# Substitutions in an antibody Fv modelled against CueR

The target is the HTH-type transcriptional regulator CueR from Pseudomonadota.

Target sequence: MNISEVAKVTDLSVKTIRYYEEIGLVTPHRSSNGYRSFDKRETHKLQFLASARALGFSIENCRSLLALWVDRSRASADVKQIAQDHLTEIEEKIISLRDMQMTLQNLVRACAGDARPDCPILQGLSK

Starting Fv, numbered sequentially along each chain: VH: QVQLVQSGAEVKKPGASVKVSCKASGYSATIFNINWVRQAPGQGLEWMGWINIYDGTSDYAQKVQGRVTMTADTSTSTAYMDLRSLRSDDTAVYYCARAGSPETAGGLAVWGQGTTVTVSS VL: DIVMTQTPLSLSVTPGQPASISCKSSQSLVDSEGDNLLYWYLQKPGQPPQLLIYEASNRASGVPDRFSGSGSGTDFTLKISRVEAEDVGIYYCMQSFGAEKTFGQGTKVEIK

The predicted pose of the binder on its target:
């Protein structure tokens, strides 16, 4: 596949795919005239990277997951640990977002919504 | 603050070999591809190739193919460039360099300090 | 290989005056997204090169706005609107379209 075809099937921009090449996450074949050719292996790496990034994994985590994915002899327990750590981070963010939601709901309910200058929303945000 | 740190200057005789190191630290240790660029005295820049410090994959410029070997030590995030059968016209400053942000991809945004290699009889 | 040709090779500029450097490639550097894979560097005396312009026209972080890049395809220009003493050095264009990165010969900019 050329880079434009790979971009379509992975839903990655060409610029992102070039960046992944330049930092060494993928290595397409290069023709003498500069065209990139992605075989099935490199295309699967990009599909894997696109999926992992969509789940919120950092580039560092993507590197580790990619390494474990290609080393089939020891992958599953280490992959599970990386995914569990990321799940914990996601759960902490959900809790934080729930707390923010509750705080704003309470401030909105306390605000009279009239011409008066006293507004609990502004007071709560200033804390 | 220094992302790419290179080994010290070398003086070699014709026919010898030289091995230059480039240690990546901080964010530079997370960038796999290290490029090598050299500059002869009073001359321009010449790209020599790149090495992936994680898996050892490399590609060399045609002009140096057959005389260069690039290797890496993943545990220390260090790239090596070994140039064999040295000639006087291999006298140059050897730089390692890497990509920057996604916006600047394709460019060499971070450079080592350079390693002077002198080949003289 | 993609050959990069810079003109002039040397340029003496009165302080505060503009400078212009041309870079021509042996083939188009435009990728499938319309981006020009052309990069400009400044090498100050005794220093490694530093990236000035990426993708023909975009300034790298911390680069003063007196530097500007333009052009497309095979013909590119770097302009310095008002040359200052700190701008002395050798300017290189580089292409990153091909399998091998290649540089122009360099343009030495000095103050007269």
């Amino acid at each position: 596949m050329n880079i434009s075809e790979v971009a379509k099937v992975t839903d990655l921009s060409v610029k992102t795919i070039r960046y992944y090449e330049e930092i060494g996450l993928v290595t397409p074949h290069r023709s003498s005239n500069g065209y990139r050719s992605f075989d099935k292996r490199e295309t699967h790496k990009l599909q894997f990277l696109a999926s992992a990034r969509a789940l919120g994994f950092s580039i560092e985590n993507c590197r580790s997951l990619l390494a474990l994915w290609v080393d089939r002899s020891r992958a599953s327990a280490d992959v599970k640990q990386i995914a569990q750590d990321h799940l914990t981070e996601i759960e902490e963010k959900i809790i934080s977002l729930r707390d923010m939601q509750m705080t704003l709901q309470n401030l909105v309910r306390a605000c009279a919504g009239d011409a008066r200058p006293d507004c609990p929303i502004l007071q709560g945000l200033s804390k | 603050q220094v992302q790419l740190v290179q080994s010290g200057a070398e003086v070699k005789k014709p026919g010898a070999s030289v091995k230059v190191s480039c240690k990546a630290s901080g964010y530079s240790a997370t960038i796999f591809n290290i490029n090598w660029v050299r500059q002869a005295p009073g001359q321009g820049l010449e790209w020599m190739g790149w090495i992936n410090i994680y898996d050892g994959t490399s590609d060399y410029a045609q002009k140096v193919q057959g005389r260069v070997t690039m290797t890496a030590d993943t545990s220390t995030s260090t790239a090596y460039m070994d140039l064999r059968s040295l000639r006087s016209d291999d006298t140059a400053v050897y730089y390692c360099a890497r990509a920057g942000s996604p916006e600047t991809a394709g460019g060499l945004a971070v450079w080592g300090q350079g390693t002077t290699v002198t080949v003289s009889s | 290989d993609i050959v990069m040709t810079q003109t002039p090779l040397s340029l003496s500029v009165t302080p505060g005056q503009p400078a212009s450097i041309s870079c021509k490639s042996s083939q188009s550097l435009v990728d499938s997204e319309g981006d020009n894979l052309l990069y400009w560097y400044l090498q100050k005396p005794g220093q490694p090169p530093q990236l000035l312009i990426y993708e023909a026209s975009n300034r790298a972080s911390g680069v003063p706005d007196r530097f500007s890049g333009s052009g497309s395809g095979t013909d590119f220009t770097l302009k310095i609107s008002r040359v200052e003493a700190e701008d002395v050095g050798i300017y290189y264009c580089m292409q990153s379209f091909g399998a091998e990165k290649t540089f122009g010969q360099g343009t030495k900019v000095e103050i007269k």

All structures and binding effects here are computed rather than measured, and they may be mistaken.

## Step 1: H:F32->Q

Carrying H:F32->Q, the binder is predicted to be impaired in binding relative to the starting design, which remains the incumbent. (H: and L: mark the heavy and light chains; target residues have no prefix.) In CDR-H1, H:F32 shares a backbone hydrogen bond with I23 and rests against G24, L25 and R63. The glutamine variant cannot be placed reliably, so lost ring packing is only a possible explanation.

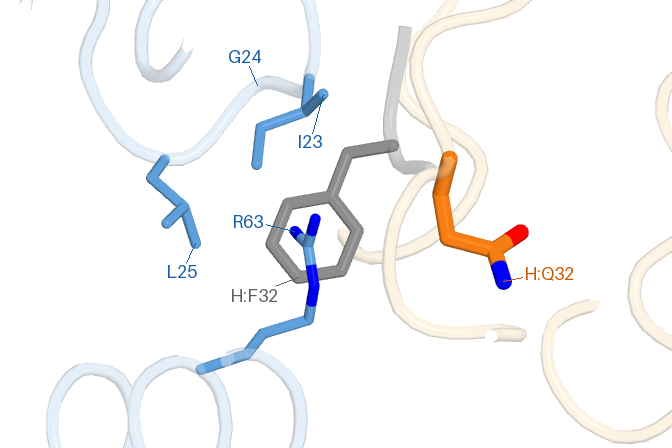
H:F32->Q beside target I23, G24, L25 and R63, with the old side chain gray, the new one orange and target residues blue. Throughout, dashed lines are the polar contacts of just the one model drawn; the text counts only contacts that most of the models share.

## Step 2: H:P102->E

Binding is next modelled for H:P102->E, which helps it. The CDR-H3 proline touches only Y19, whereas glutamate keeps that contact and also lies against T16 and hydrogen bonds to it. A longer side chain that can accept a hydrogen bond plausibly suits this threonine, outweighing contacts lost at H:N33 and H:Y54. The variant becomes the incumbent.

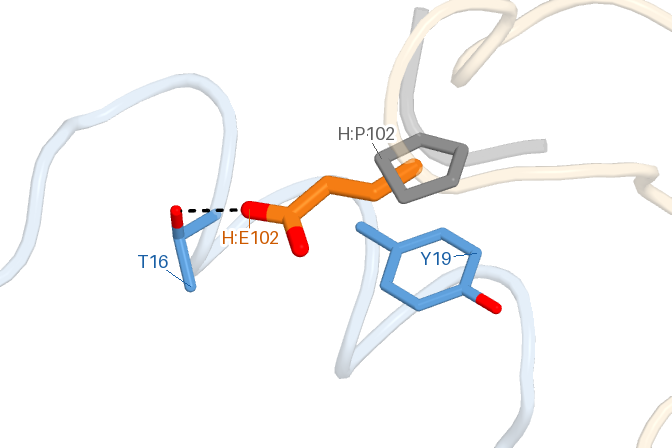
H:P102->E with target T16 and Y19.

## Step 3: H:F32->Y/L:F97->E

The H:F32->Y/L:F97->E variant is predicted to be about as good a binder as the incumbent and is not kept. Tyrosine settles against Y19 and I23, without the earlier backbone bond to I23. In CDR-L3, L:E97 loses the backbone hydrogen bond to R30 and only grazes R30, G34, Y35 and R36. The pair could be individually neutral or could offset each other.

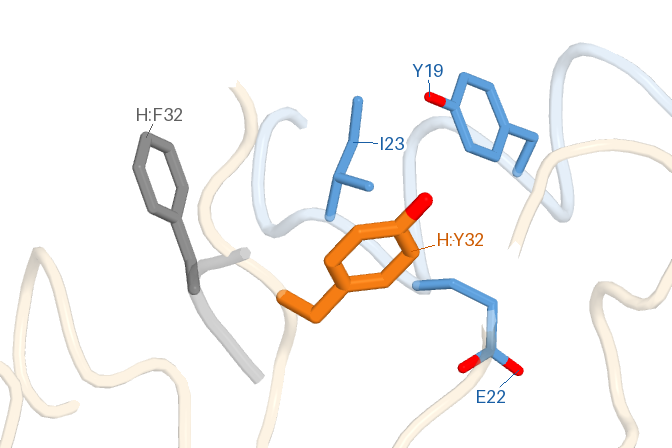
H:F32->Y near target Y19, E22 and I23, with the old binder superposed on the new pose.

## Step 4: L:D31->E

In the modelled complex, the L:D31->E variant binds about as favorably as the incumbent, which stays. Either acid at this CDR-L1 position forms a salt bridge with R18, suggesting that the pairing tolerates an extra methylene. An additional bridge from L:D35 to R18 brings no evident benefit.

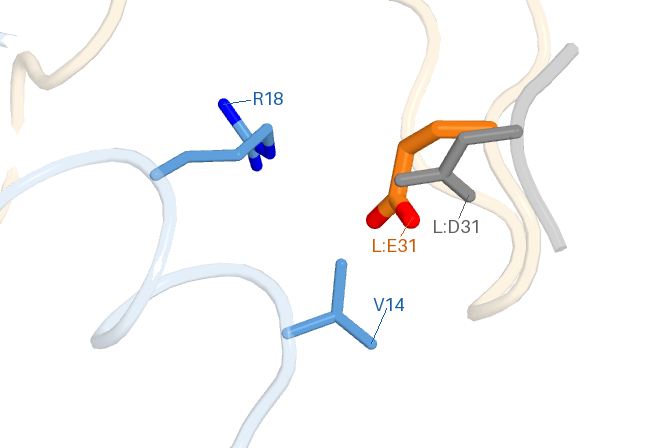
L:D31->E with target V14 and R18.

## Step 5: L:F97->Q

L:F97->Q, compared with the incumbent, is predicted to roughly preserve affinity. Glutamine gives up the backbone hydrogen bond to R30 and merely brushes R30 and G34. Neither that bond nor the aromatic ring appears to contribute much in this setting. The incumbent is unchanged.

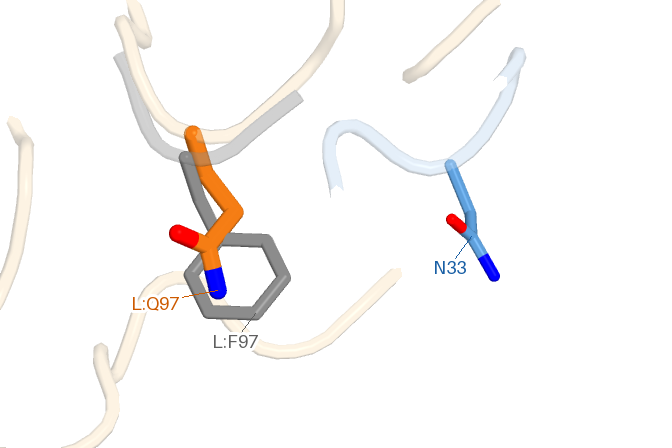
L:F97->Q near the target's N33.

## Step 6: L:E33->M

L:E33->M, when placed in the incumbent, shifts predicted binding unfavorably and is dropped. The CDR-L1 glutamate touches V14 and hydrogen bonds to its backbone. Methionine, lacking the carboxylate, retains only the packing. Bonds also appear elsewhere, from H:N33 to I23 and from L:D35 to R18, so the contacts do not clearly explain the decline.

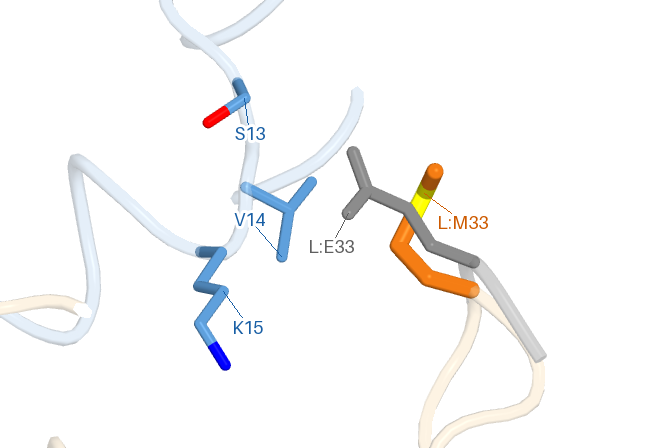
L:E33->M with target S13, V14 and K15.

## Step 7: H:E103->Y

Carrying H:E103->Y, the binder is predicted to be severely impaired relative to the incumbent, which stands. H:E103 in CDR-H3 makes a backbone hydrogen bond to K15, while tyrosine scarcely reaches that residue. The bulky ring may displace the loop, and removing a negative charge near lysine may add to the cost.

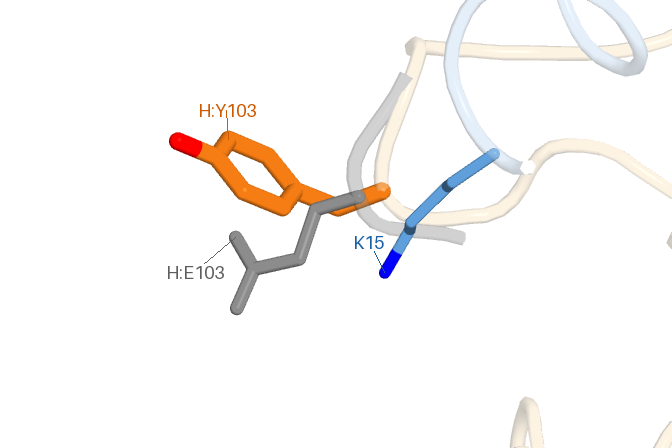
H:E103->Y beside target K15.

## Step 8: H:N33->Y/H:E102->S

Binding is computed for H:N33->Y/H:E102->S, which hurts it greatly. In the incumbent, H:N33 of CDR-H1 hydrogen bonds to the E21 backbone and touches E22, while H:E102 engages T16 and Y19. Neither replacement can be positioned with confidence. Tyrosine may be too large for its site and serine too short to reach T16, but their effects cannot be separated. Both are discarded.

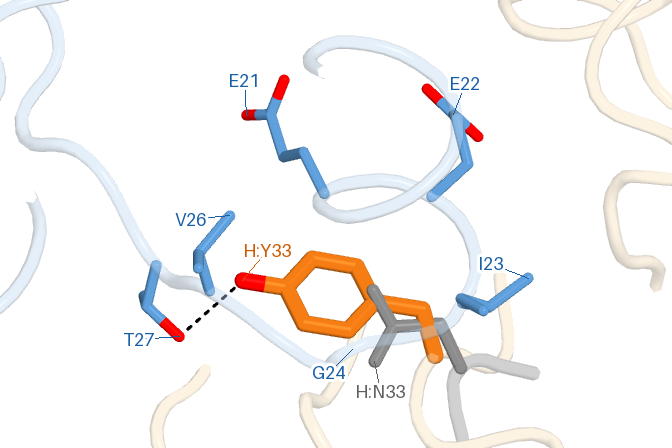
H:N33->Y among target E21, E22, I23, G24, V26 and T27.

## Step 9: L:E33->I

The L:E33->I variant is expected to be about as good a binder as the incumbent and is not adopted. Like methionine, isoleucine stays against V14 and loses the hydrogen bond to its backbone. That loss alone therefore cannot account for step 6. The compact, branched side chain may fit better than methionine, although the contacts do not show why.

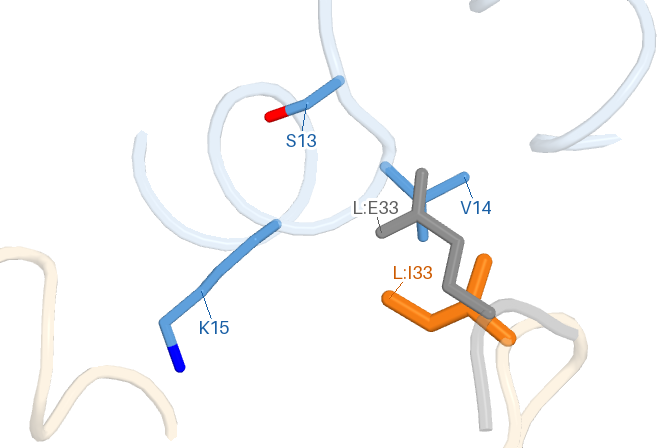
L:E33->I with target S13, V14 and K15.

## Step 10: H:E103->D

In the computed complex, the H:E103->D variant binds about as favorably as the incumbent, so glutamate stays. Aspartate preserves both the negative charge and the backbone hydrogen bond to K15. Set beside the tyrosine result, this suggests that either acid fits, though it does not distinguish a need for charge from a limit on bulk.

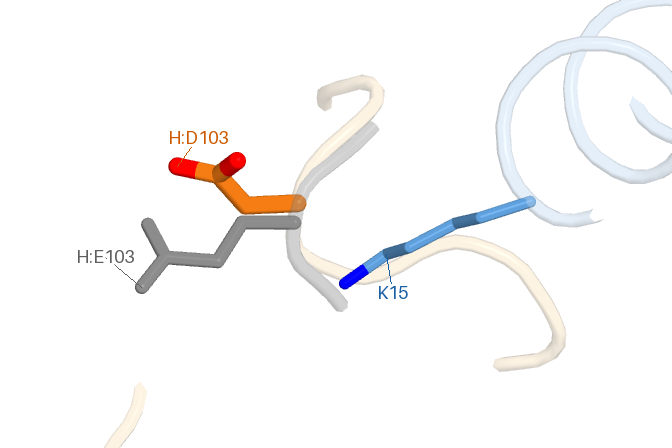
H:E103->D beside target K15.

## Step 11: L:G98->I/L:A99->I

L:G98->I/L:A99->I, compared with the incumbent, is predicted to enhance affinity. Beforehand, L:G98 makes a backbone hydrogen bond to R30, and L:A99 only skims R30, S31 and G34. Afterwards, L:I98 lies against G34 and Y35, while L:I99 packs against R30 and R36 and forms a backbone-to-backbone hydrogen bond with G34.

Larger aliphatic side chains probably let CDR-L3 cover the target's strands, where the tyrosine ring and arginine methylenes offer nonpolar surface. CDR-H1 also adjusts, with H:F32 trading its I23 backbone bond and G24 contact for packing against Y19 and E22. Neither isoleucine can be credited alone, and both enter the incumbent.

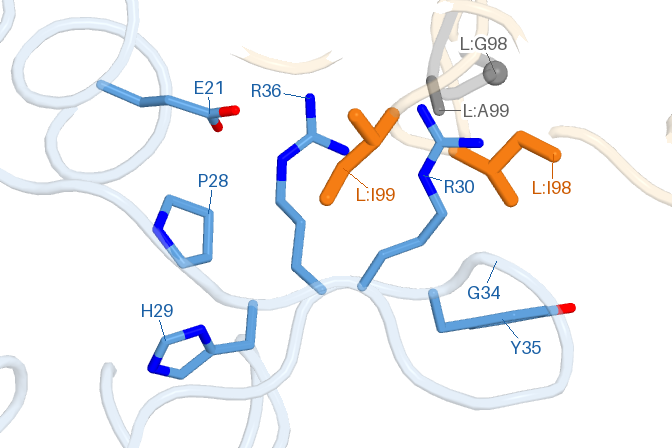
L:G98->I/L:A99->I with target residues including R30, G34, Y35 and R36.

## Step 12: L:F97->E

L:F97->E, when placed in the incumbent, shifts predicted binding favorably and is carried forward. With the isoleucines present, phenylalanine and glutamate both rest on Y35 and make a backbone hydrogen bond to R36, so local contacts do not explain the gain. Farther away, CDR-H2 gains hydrogen bonds from H:N52 to T27 and from H:Y54 to R63, while L:K101 comes close to the similarly charged R36.

An acid may suit this arginine-bearing surface, or a small change in pose may benefit the heavy chain. The same substitution belongs to the neutral pair in step 3, which suggests that its value depends on the accompanying residues.

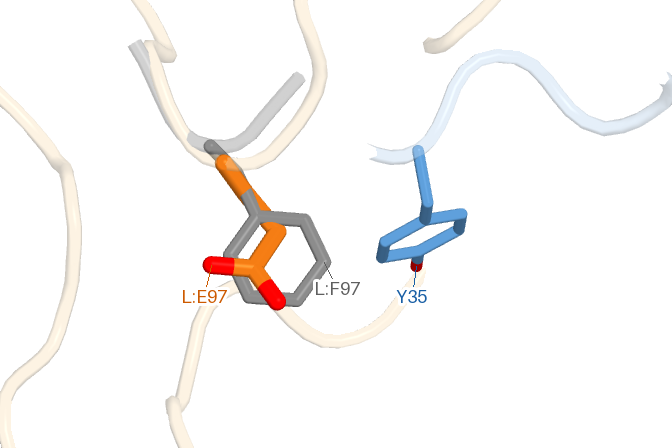
L:F97->E beside target Y35.

## Step 13: H:N33->K/H:A99->D

Carrying H:N33->K/H:A99->D, the binder is impaired in modelled binding, and the incumbent is retained. Lysine keeps the asparagine's contacts with E21 and E22, adding a salt bridge to E21 and a contact with G24. In CDR-H3, aspartate touches E22 as alanine does, but brings two negative charges together. That repulsion may outweigh the new bridges, including one from L:K101 to E22. The CDR-H2 hydrogen bonds to T27 and R63 also disappear, and neither substitution can be singled out as the cause.

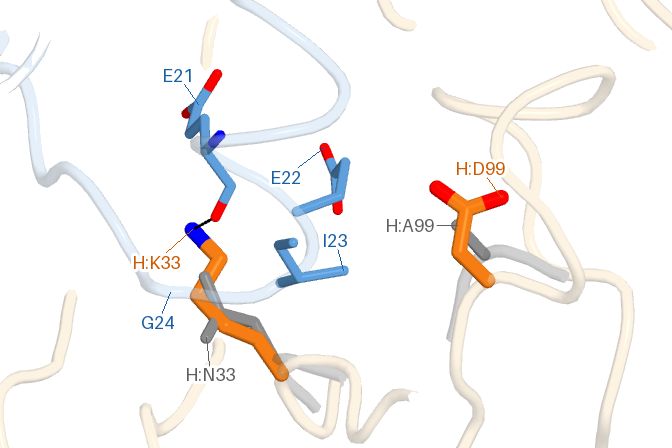
H:N33->K/H:A99->D with target E21, E22, I23 and G24.

## Step 14: H:F32->H

Binding is modelled for H:F32->H, which neither clearly helps nor hurts it, leaving the incumbent in place. Phenylalanine contacts Y19, E22 and I23; histidine keeps only I23, while H:T30 gains a hydrogen bond to E60. Together with the glutamine and tyrosine variants, this suggests that having an aromatic ring matters more than which ring it is.

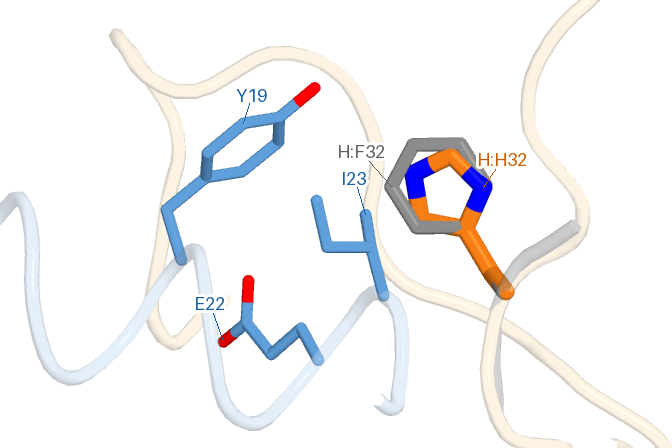
H:F32->H with target Y19, E22 and I23.

## Step 15: H:N33->P

The H:N33->P variant is predicted to be a far worse binder than the incumbent and is rejected. Asparagine hydrogen bonds to the E21 backbone and pairs its own backbone with that of E22. Proline touches E22, I23 and G24 but makes neither bond, and neighboring H:T30 and H:F32 lose packing. With no hydrogen bond donor and a constrained backbone, proline probably disturbs how CDR-H1 meets the end of this helix.

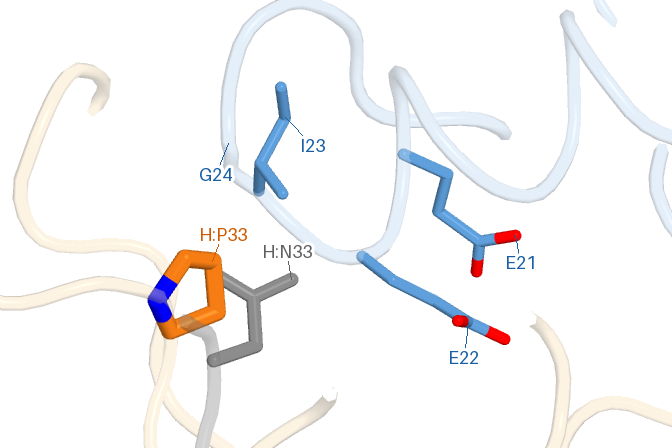
H:N33->P with target E21, E22, I23 and G24.

## Final design: H:P102->E/L:F97->E/L:G98->I/L:A99->I

The best design is the incumbent from step 12. It is predicted to bind far better than the starting Fv, with moderate confidence in the modelled interface.

Final sequence: VH: QVQLVQSGAEVKKPGASVKVSCKASGYSATIFNINWVRQAPGQGLEWMGWINIYDGTSDYAQKVQGRVTMTADTSTSTAYMDLRSLRSDDTAVYYCARAGSEETAGGLAVWGQGTTVTVSS VL: DIVMTQTPLSLSVTPGQPASISCKSSQSLVDSEGDNLLYWYLQKPGQPPQLLIYEASNRASGVPDRFSGSGSGTDFTLKISRVEAEDVGIYYCMQSEIIEKTFGQGTKVEIK

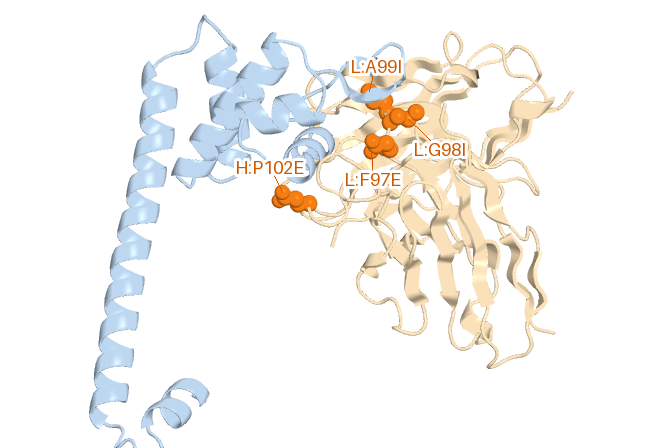
The final complex, with the target pale blue, the binder pale orange and side chains that differ from the start as orange spheres.

## What the predictions favor against CueR

At the target strands bearing R30 and G34 to R36, the predictions favor branched hydrophobic residues at L:98 and L:99, tested only together, and then glutamate at L:97. Along the helix bearing K15, T16 and R18, they favor acids: glutamate at H:102 to reach T16, and either aspartate or glutamate at H:103 and L:31. Beside V14, L:33 accepts glutamate or isoleucine. Around E21 to I23, they favor an aromatic ring at H:32 and asparagine at H:33, which bonds to the target backbone.

The predictions weigh most heavily against proline at H:33 and tyrosine at H:103, and also against glutamine at H:32 and methionine at L:33. Evidence from pairs alone further discourages tyrosine at H:33 with serine at H:102, and lysine at H:33 with an acid at H:99 facing E22.